Designing a minibinder against Cmr5

The binding site on Cmr5, a CRISPR type III-B/RAMP module-associated protein from Bacillaceae, posed a problem of mixed chemistry. Its helices presented aliphatic and aromatic side chains, which favor burial, alongside charged ones, which need water or a polar partner, and the site extended into a loop at the start of the chain. An 85-residue minibinder had to accommodate all of these. Every structure and every verdict on binding here came from computation, not measurement.

Target sequence: MKSLDAHYANIALQSIQELEKSDEAFKTSFGSLCHQFPSMVRLNGLRLTVAFYESKKENTAHARYLAGLKAALGVSISANDIPERGAEYRRMTEQALRASIWFKRYAEAILKCSPTSEPVREGDV

Starting binder sequence: MLKKEIREKLEKLLKEAEENKGADNLETKERLFRKFMLESAKMMNKIKKDEEFDFLIAIQGIIFDPEEISIEERIEKLKKLLENN

Structure prediction before any mutation:
């Protein structure tokens, strides 16, 4: 039986491989969302982050990201369906963060959508 | 069979990473890790056995660790993973 991480990784990889033939603007937008989602959840919480992504329905990258995350978690992640508080909310948040890291891993490796934060590491003069 | 191939790719990565020790080689080591991620992702659809899939996923989890552990710590974790499998 595959581990929880193996399940998340499989779904994340499939989602990103389906995007490889998309235009570059869409891939860049999706990759940026993959990098931003975990940080937004940590700063603002799962419910508000999902609500923000849902408010962007005109941008299909946001909708595509949520669809991929829903597939990985196996449950609805609409803001209205997320538990309001307590242990279940914390568990769902931890699962969403854990799954989102696999999206980030494959986005960086396959889409090359790492923001420009990397080059400064070599700034020693 | 695929587990052996995965092991060989990881051993090659670790050998190349060891040959590039030091802070001035950080960018090279990150490129090697990214290359491993890309190549191993292509293998994922071919893996039929759950234990082989979980082995690869454990490797990938160490290579791209969001907790920002050092590359040297990641190399040590990968070496331990090889010893235990």
């Amino acid at each position: 039986m595959k581990s929880l991480d193996a399940h998340y990784a499989n779904i994340a990889l499939q989602s990103i491989q389906e995007l490889e033939k998309s235009d570059e603007a869409f891939k860049t937008s999706f990759g940026s969302l993959c990098h931003q989602f975990p940080s937004m959840v940590r700063l603002n919480g799962l419910r508000l982050t999902v609500a923000f992504y849902e408010s962007k329905k005109e941008n299909t990258a946001h909708a595509r990201y949520l669809a991929g995350l829903k597939a990985a978690l196996g449950v609805s992640i609409s803001a209205n369906d997320i538990p309001e508080r307590g242990a279940e909310y914390r568990r769902m948040t931890e699962q969403a963060l854990r799954a989102s890291i696999w999206f980030k891993r494959y986005a960086e490796a396959i889409l090359k959508c790492s923001p420009t934060s990397e080059p400064v590491r070599e700034g020693d003069v | 069979m695929l587990k052996k191939e995965i092991r060989e790719k990881l051993e090659k990565l670790l050998k190349e990473a060891e040959e590039n020790k030091g802070a001035d080689n950080l960018e090279t080591k990150e490129r090697l890790f990214r290359k491993f991620m890309l190549e191993s992702a292509k293998m994922m659809n071919k893996i039929k056995k759950d234990e082989e899939f979980d082995f690869l996923i454990a490797i990938q989890g160490i290579i791209f660790d969001p907790e920002e552990i050092s590359i040297e710590e990641r190399i040590e974790k990968l070496k331990k993973l090889l010893e235990n499998n």

In the starting model, the binder's second helix laid Met37, Leu38, Ala41 and Met44 across a patch formed by the target's Ala9, Leu13, Tyr106, Ala109 and Ile110. Its third helix ran from the target's first residues to Trp102 and Tyr106, and the following loop reached the target's Ile101, Arg105 and Glu108. Each step made a mutation in the reference, meaning the best design so far, and was judged against it.

Step 1. In the mutant with methionine in place of Gln60, predicted binding was greatly diminished. From the third helix, the glutamine had rested against the target's Trp102 and Tyr106 and hydrogen-bonded to the tyrosine. Methionine has similar reach but no amide, so losing that bond was a plausible cause, although the mutant could not be placed reliably on the target.

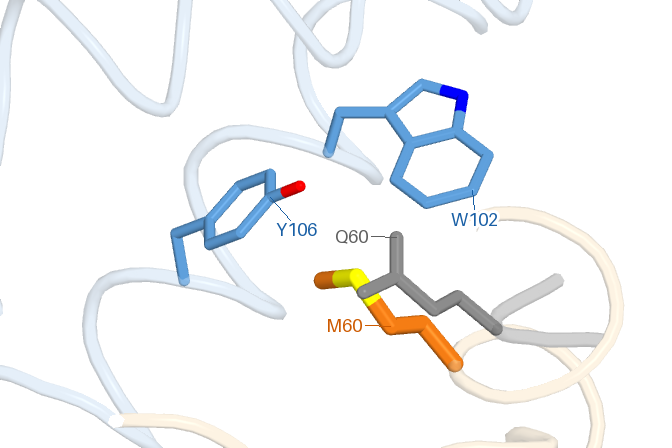
Methionine in place of Gln60 near the target's Trp102 and Tyr106, with the old side chain gray, the new one orange and target residues blue. Each close-up shows one of several predicted models, with close polar atoms joined by dashes; the text counts only contacts that most of the models share.

Step 2. Lysine was tried in place of Glu30, and modelled binding held steady. Neither side chain kept up a contact with the target from this second-helix position, which probably explains why reversing the charge mattered so little. The binder's Arg34 gained a hydrogen bond to the backbone of the target's Ala109, but the reference stayed unchanged.

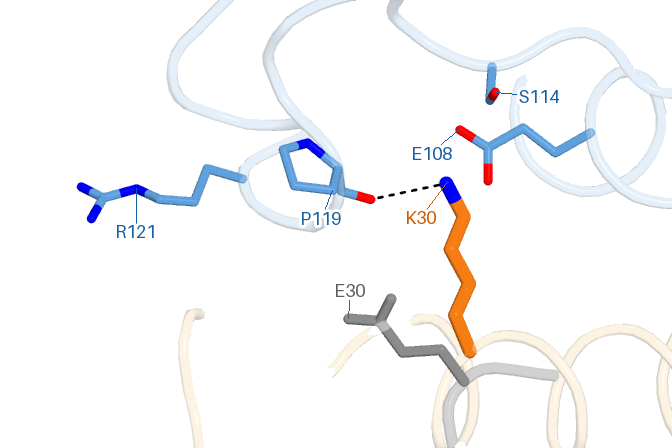
Lysine in place of Glu30, with the target's Glu108, Ser114, Pro119 and Arg121.

Step 3. The prediction for aspartate in place of Glu27 was a neutral change. The mutation shortened an acidic side chain on the second helix that had no lasting hold on the target at either length. Elsewhere, the binder's Arg34 settled against the target's Lys112, without evident benefit.

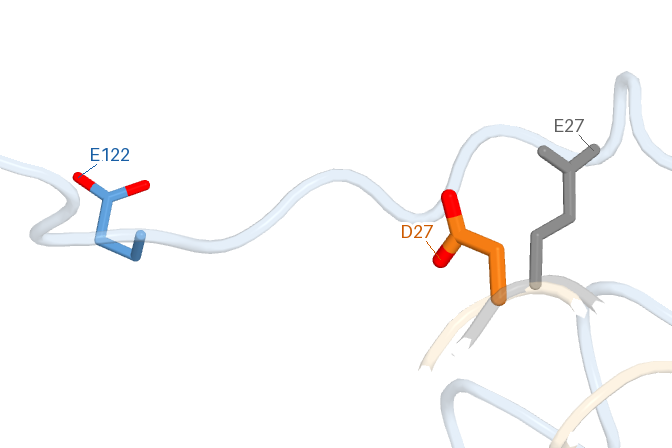
Aspartate in place of Glu27, with the target's Glu122.

Step 4. Swapping in leucine in place of Glu27 left a binder predicted to be about equally good. The hydrophobic side chain found no stable partner either, though the binder's Phe64 picked up a contact with the target's Lys104. Position 27 thus appeared to lie outside the working interface, and neither mutation there was kept.

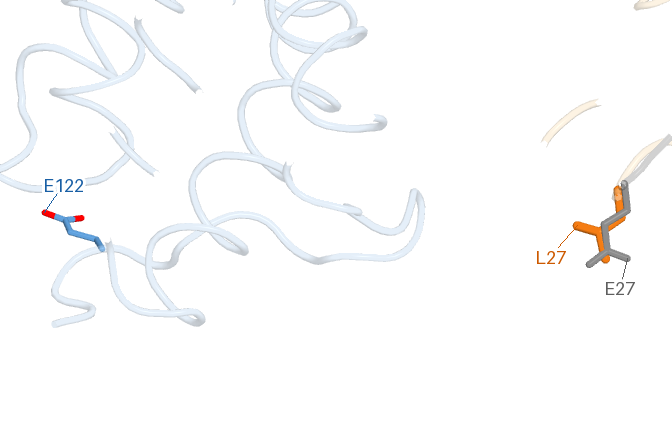
Leucine in place of Glu27, with the target's Glu122.

Step 5. With leucine in place of Phe64, computed binding was sharply diminished, and no trustworthy complex emerged. This loop phenylalanine had lain against the target's Arg105 and Glu108 while its backbone hydrogen-bonded to Arg105. Leucine offers the same backbone, so the loss pointed to the ring, whose broad face can cover long charged side chains.

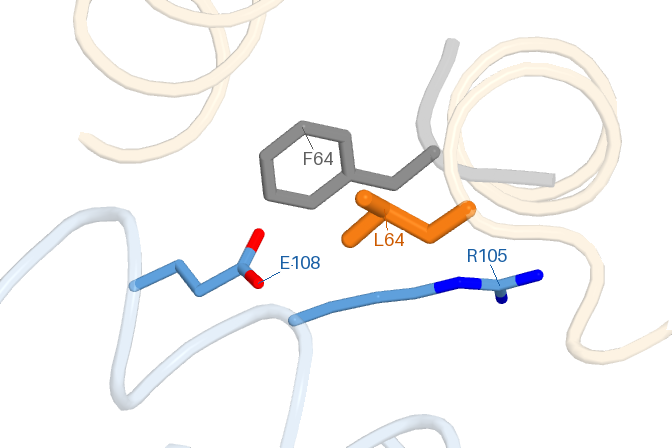
Leucine in place of Phe64, with the target's Arg105 and Glu108.

Step 6. Glutamine was tried in place of Asp54, and binding dropped in the model. The aspartate, on the third helix, had hydrogen-bonded to the backbone of the target's Ser3. Glutamine still bonded to Ser3, but no longer to its backbone, and the binder's Phe53 lost touch with the target's Lys2. The longer side chain may have fitted poorly against this loop.

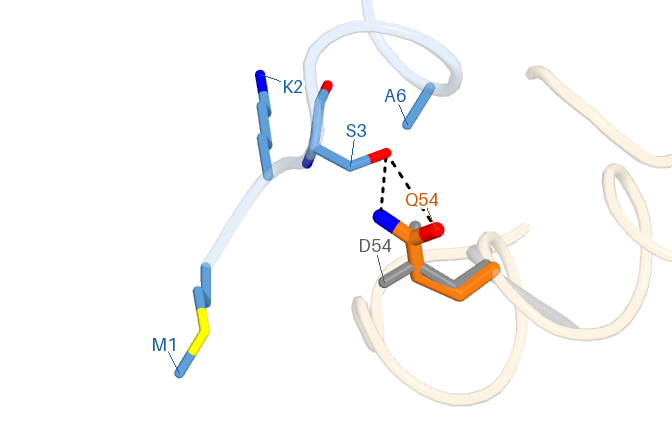
Glutamine in place of Asp54, with the target's Met1, Lys2, Ser3 and Ala6.

Step 7. The computed verdict on asparagine in place of Asp54 was an improvement. Asparagine kept the bond to the backbone of the target's Ser3, also bonded to that of Met1, and leaned on Lys2, which gained a salt bridge with the binder's Asp50. An amide can donate hydrogen bonds as well as accept them, and the contrast with glutamine suggested that it helped only at aspartate's length. This design became the reference.

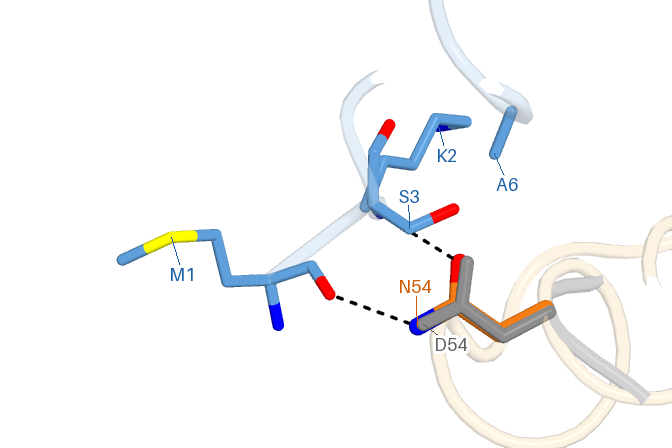
Asparagine in place of Asp54, with the old binder laid onto the new pose beside the target's Met1, Lys2, Ser3 and Ala6.

Step 8. Putting valine in place of Ile57 gave a binder predicted to be stronger. Both residues nestled from the third helix against the target's Asp5, Ala6, Ala9 and Trp102, so the contacts did not explain the gain. Valine, smaller by a carbon, may have fitted a tight space more easily. It was carried forward with Asn54.

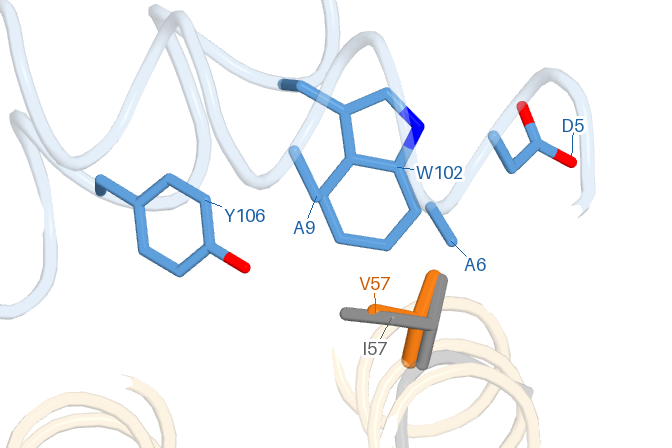
Valine in place of Ile57, with the target's Asp5, Ala6, Ala9, Trp102 and Tyr106.

Step 9. The mutant with phenylalanine in place of Met44 had much diminished predicted binding and no dependable docked arrangement. Methionine had reached from the second helix to the target's Ala9, Leu13 and Tyr106. Both residues are hydrophobic, so shape was the likely problem: a flexible chain can bend into spaces that exclude a rigid ring.

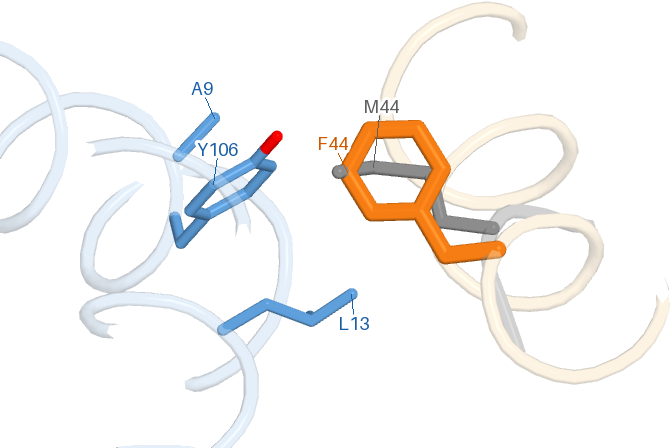
Phenylalanine in place of Met44, with the target's Ala9, Leu13 and Tyr106.

Step 10. Lysine was tried in place of Met37, and modelled binding dropped steeply. In the reference, this second-helix methionine lay against the target's Tyr106. The mutant's position on the target was uncertain, but a reasonable inference was that lysine brought a charge into a sheltered spot, where shedding its water would be costly.

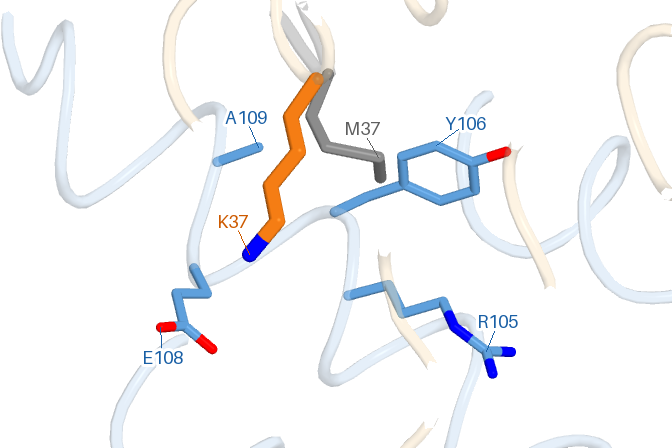
Lysine in place of Met37, with the variant laid onto the earlier design's pose beside the target's Arg105, Tyr106, Glu108 and Ala109.

Step 11. Isoleucine in place of Ala41 amounted to a neutral change in the prediction. Alanine, on the second helix, had touched only the target's Leu13, whereas isoleucine also reached Tyr106 and Ile110. However, the binder's Leu38 parted from the target's Ile110, and its Met44 from the target's Ala9. Gains and losses seemed to cancel, and alanine stayed.

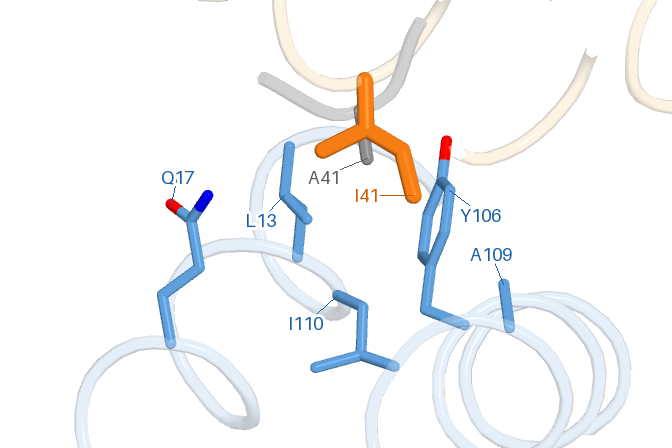
Isoleucine in place of Ala41, with the target's Leu13, Gln17, Tyr106, Ala109 and Ile110.

Step 12. Swapping in phenylalanine in place of Val57 left a binder expected to be far weaker, with no convincing placement on the target. Valine had sat among the target's Asp5, Ala6, Ala9 and Trp102. Alanines let a neighboring helix approach closely, and the ring probably needed more room than that approach allowed.

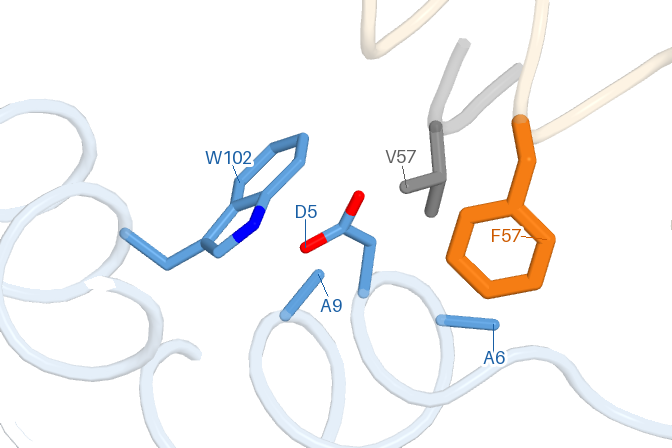
Phenylalanine in place of Val57, with the target's Asp5, Ala6, Ala9 and Trp102.

Step 13. In the mutant with arginine in place of Glu30, predicted binding was preserved. Like glutamate and lysine at this position, arginine formed no persistent contact with the target. Its capacity for salt bridges apparently went unused, and the reference kept glutamate.

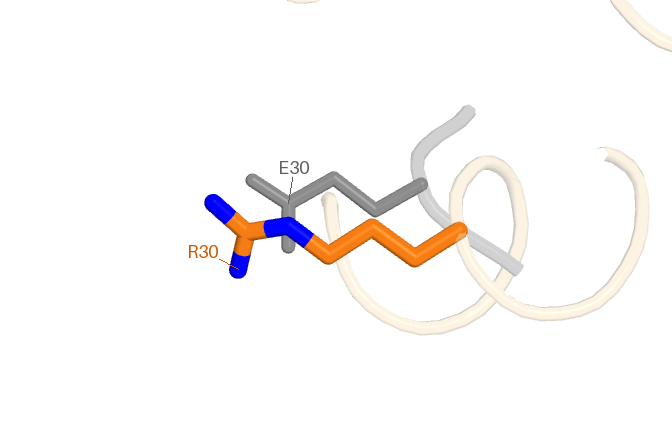
Arginine in place of Glu30, with no target residue close enough to be drawn.

Step 14. Valine was tried in place of Ala41, and computed binding held steady. Like isoleucine, it added the target's Tyr106 and Ile110 to the existing contact with Leu13. The binder's Leu38 kept its contact this time, but its Met44 again left the target's Ala9. Extra bulk seemed merely to redistribute the packing, and valine was not adopted.

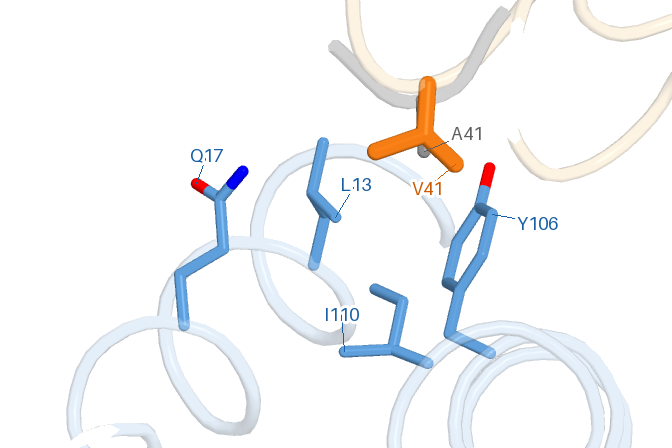
Valine in place of Ala41, with the target's Leu13, Gln17, Tyr106 and Ile110.

Step 15. The predicted result of asparagine in place of Lys42 was a neutral change. The lysine, on the second helix, had no regular partner on the target, and asparagine only grazed the target's Gln17. A glancing polar contact competes with water, which may be why it added nothing. Lysine remained.

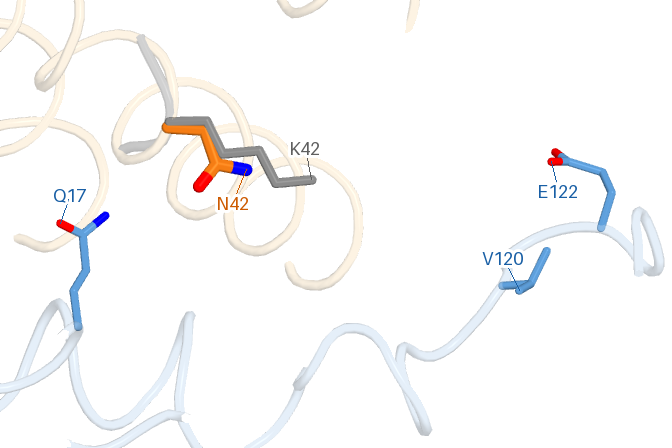
Asparagine in place of Lys42, with the target's Gln17, Val120 and Glu122.

Step 16. Putting alanine in place of Glu51 left an equally good binder in the model, and the reference stood. Neither residue engaged the target consistently, although the binder's Asp50, next door on the third helix, did. Consecutive residues in a helix point in different directions, so neighbors can have very different roles.

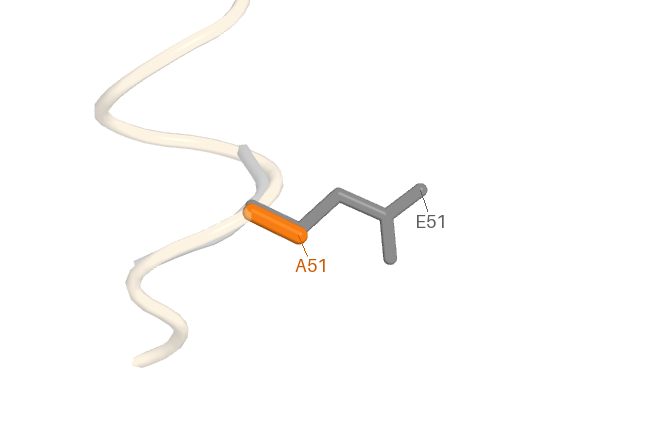
Alanine in place of Glu51, with no target residue near enough to be shown.

Step 17. With serine in place of Asp65, modelled binding was preserved. Both versions of this loop residue just brushed the target's Arg105. An acid near an arginine might suggest a salt bridge, but removing the charge had no clear cost, implying that the pairing contributed little. Serine was not carried forward.

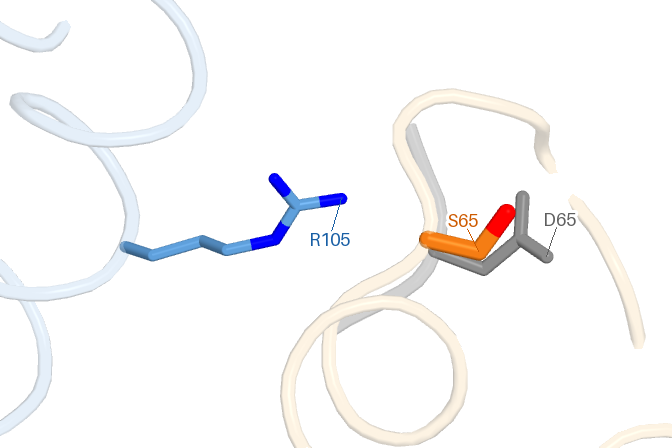
Serine in place of Asp65, with the target's Arg105.

Step 18. Tryptophan was tried in place of Val57, and predicted binding fell heavily. Valine's fit against the target's Asp5, Ala6, Ala9 and Trp102 gave way to a complex too uncertain to interpret. Together with the phenylalanine result and valine's advantage over isoleucine, this supported a size limit at the position.

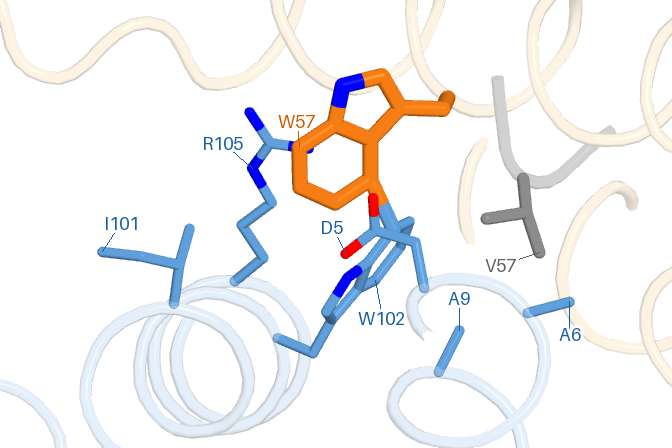
Tryptophan in place of Val57, with the target's Asp5, Ala6, Ala9, Ile101, Trp102 and Arg105.

Step 19. The prediction for tryptophan in place of Phe64 was an improvement. Tryptophan retained the backbone hydrogen bond to the target's Arg105 and the packing against Arg105 and Glu108, exchanged Lys104 for Ala109, and gained a hydrogen bond to Glu108. The binder's Met37 also reached the target's Ala109, while its Met44 lost the target's Ala9 and Tyr106. The indole probably suited the site by combining an aromatic face with a hydrogen-bond donor, and it was kept.

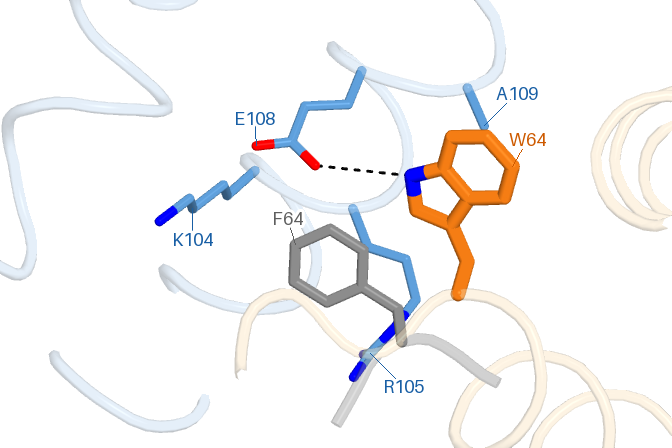
Tryptophan in place of Phe64, with the target's Lys104, Arg105, Glu108 and Ala109.

The best design overall carried asparagine in place of Asp54, valine in place of Ile57 and tryptophan in place of Phe64. It was predicted to bind far better than the starting design, and its interface was modelled with confidence.

Final binder sequence: MLKKEIREKLEKLLKEAEENKGADNLETKERLFRKFMLESAKMMNKIKKDEEFNFLVAIQGIIWDPEEISIEERIEKLKKLLENN

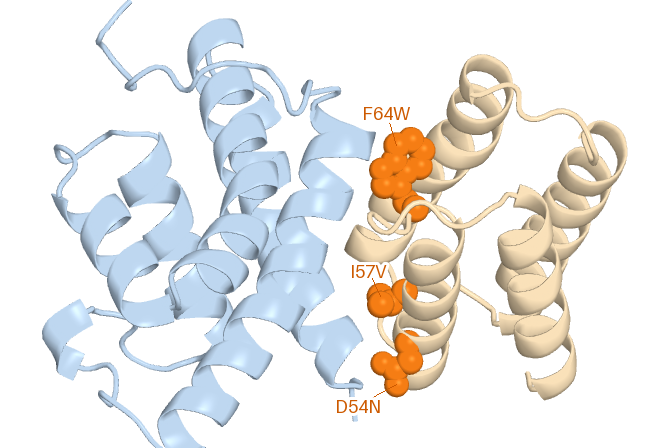
The whole final complex, with the target pale blue, the binder pale orange and the side chains that differ from the start as orange spheres.

At the start of the target's chain, the predictions favored short polar side chains on the binder: asparagine at position 54 to bond with the backbone of Met1 and Ser3, supported by an aspartate at 50 paired with Lys2. Further along the binder, they favored a compact hydrophobic residue at 57, with valine the best of those tried, and glutamine at 60 to hydrogen-bond with the target's Tyr106. Against the target's Arg105 and Glu108, they preferred an aromatic residue at 64, especially tryptophan.

On the binder's second helix, the predictions favored keeping flexible, nonpolar methionines at 37 and 44, while alanine sufficed at 41. The binder's Arg34, Leu38, Phe53 and Pro66 also formed part of the final interface but, like Asp50, were never varied. The mutations tried at 27, 30, 42, 51 and 65 made little computed difference. The choices to avoid, by these predictions, were bulky rings at 44 or 57, a positive charge at 37, the longer amide at 54, and the loss of either the amide at 60 or the aromatic ring at 64.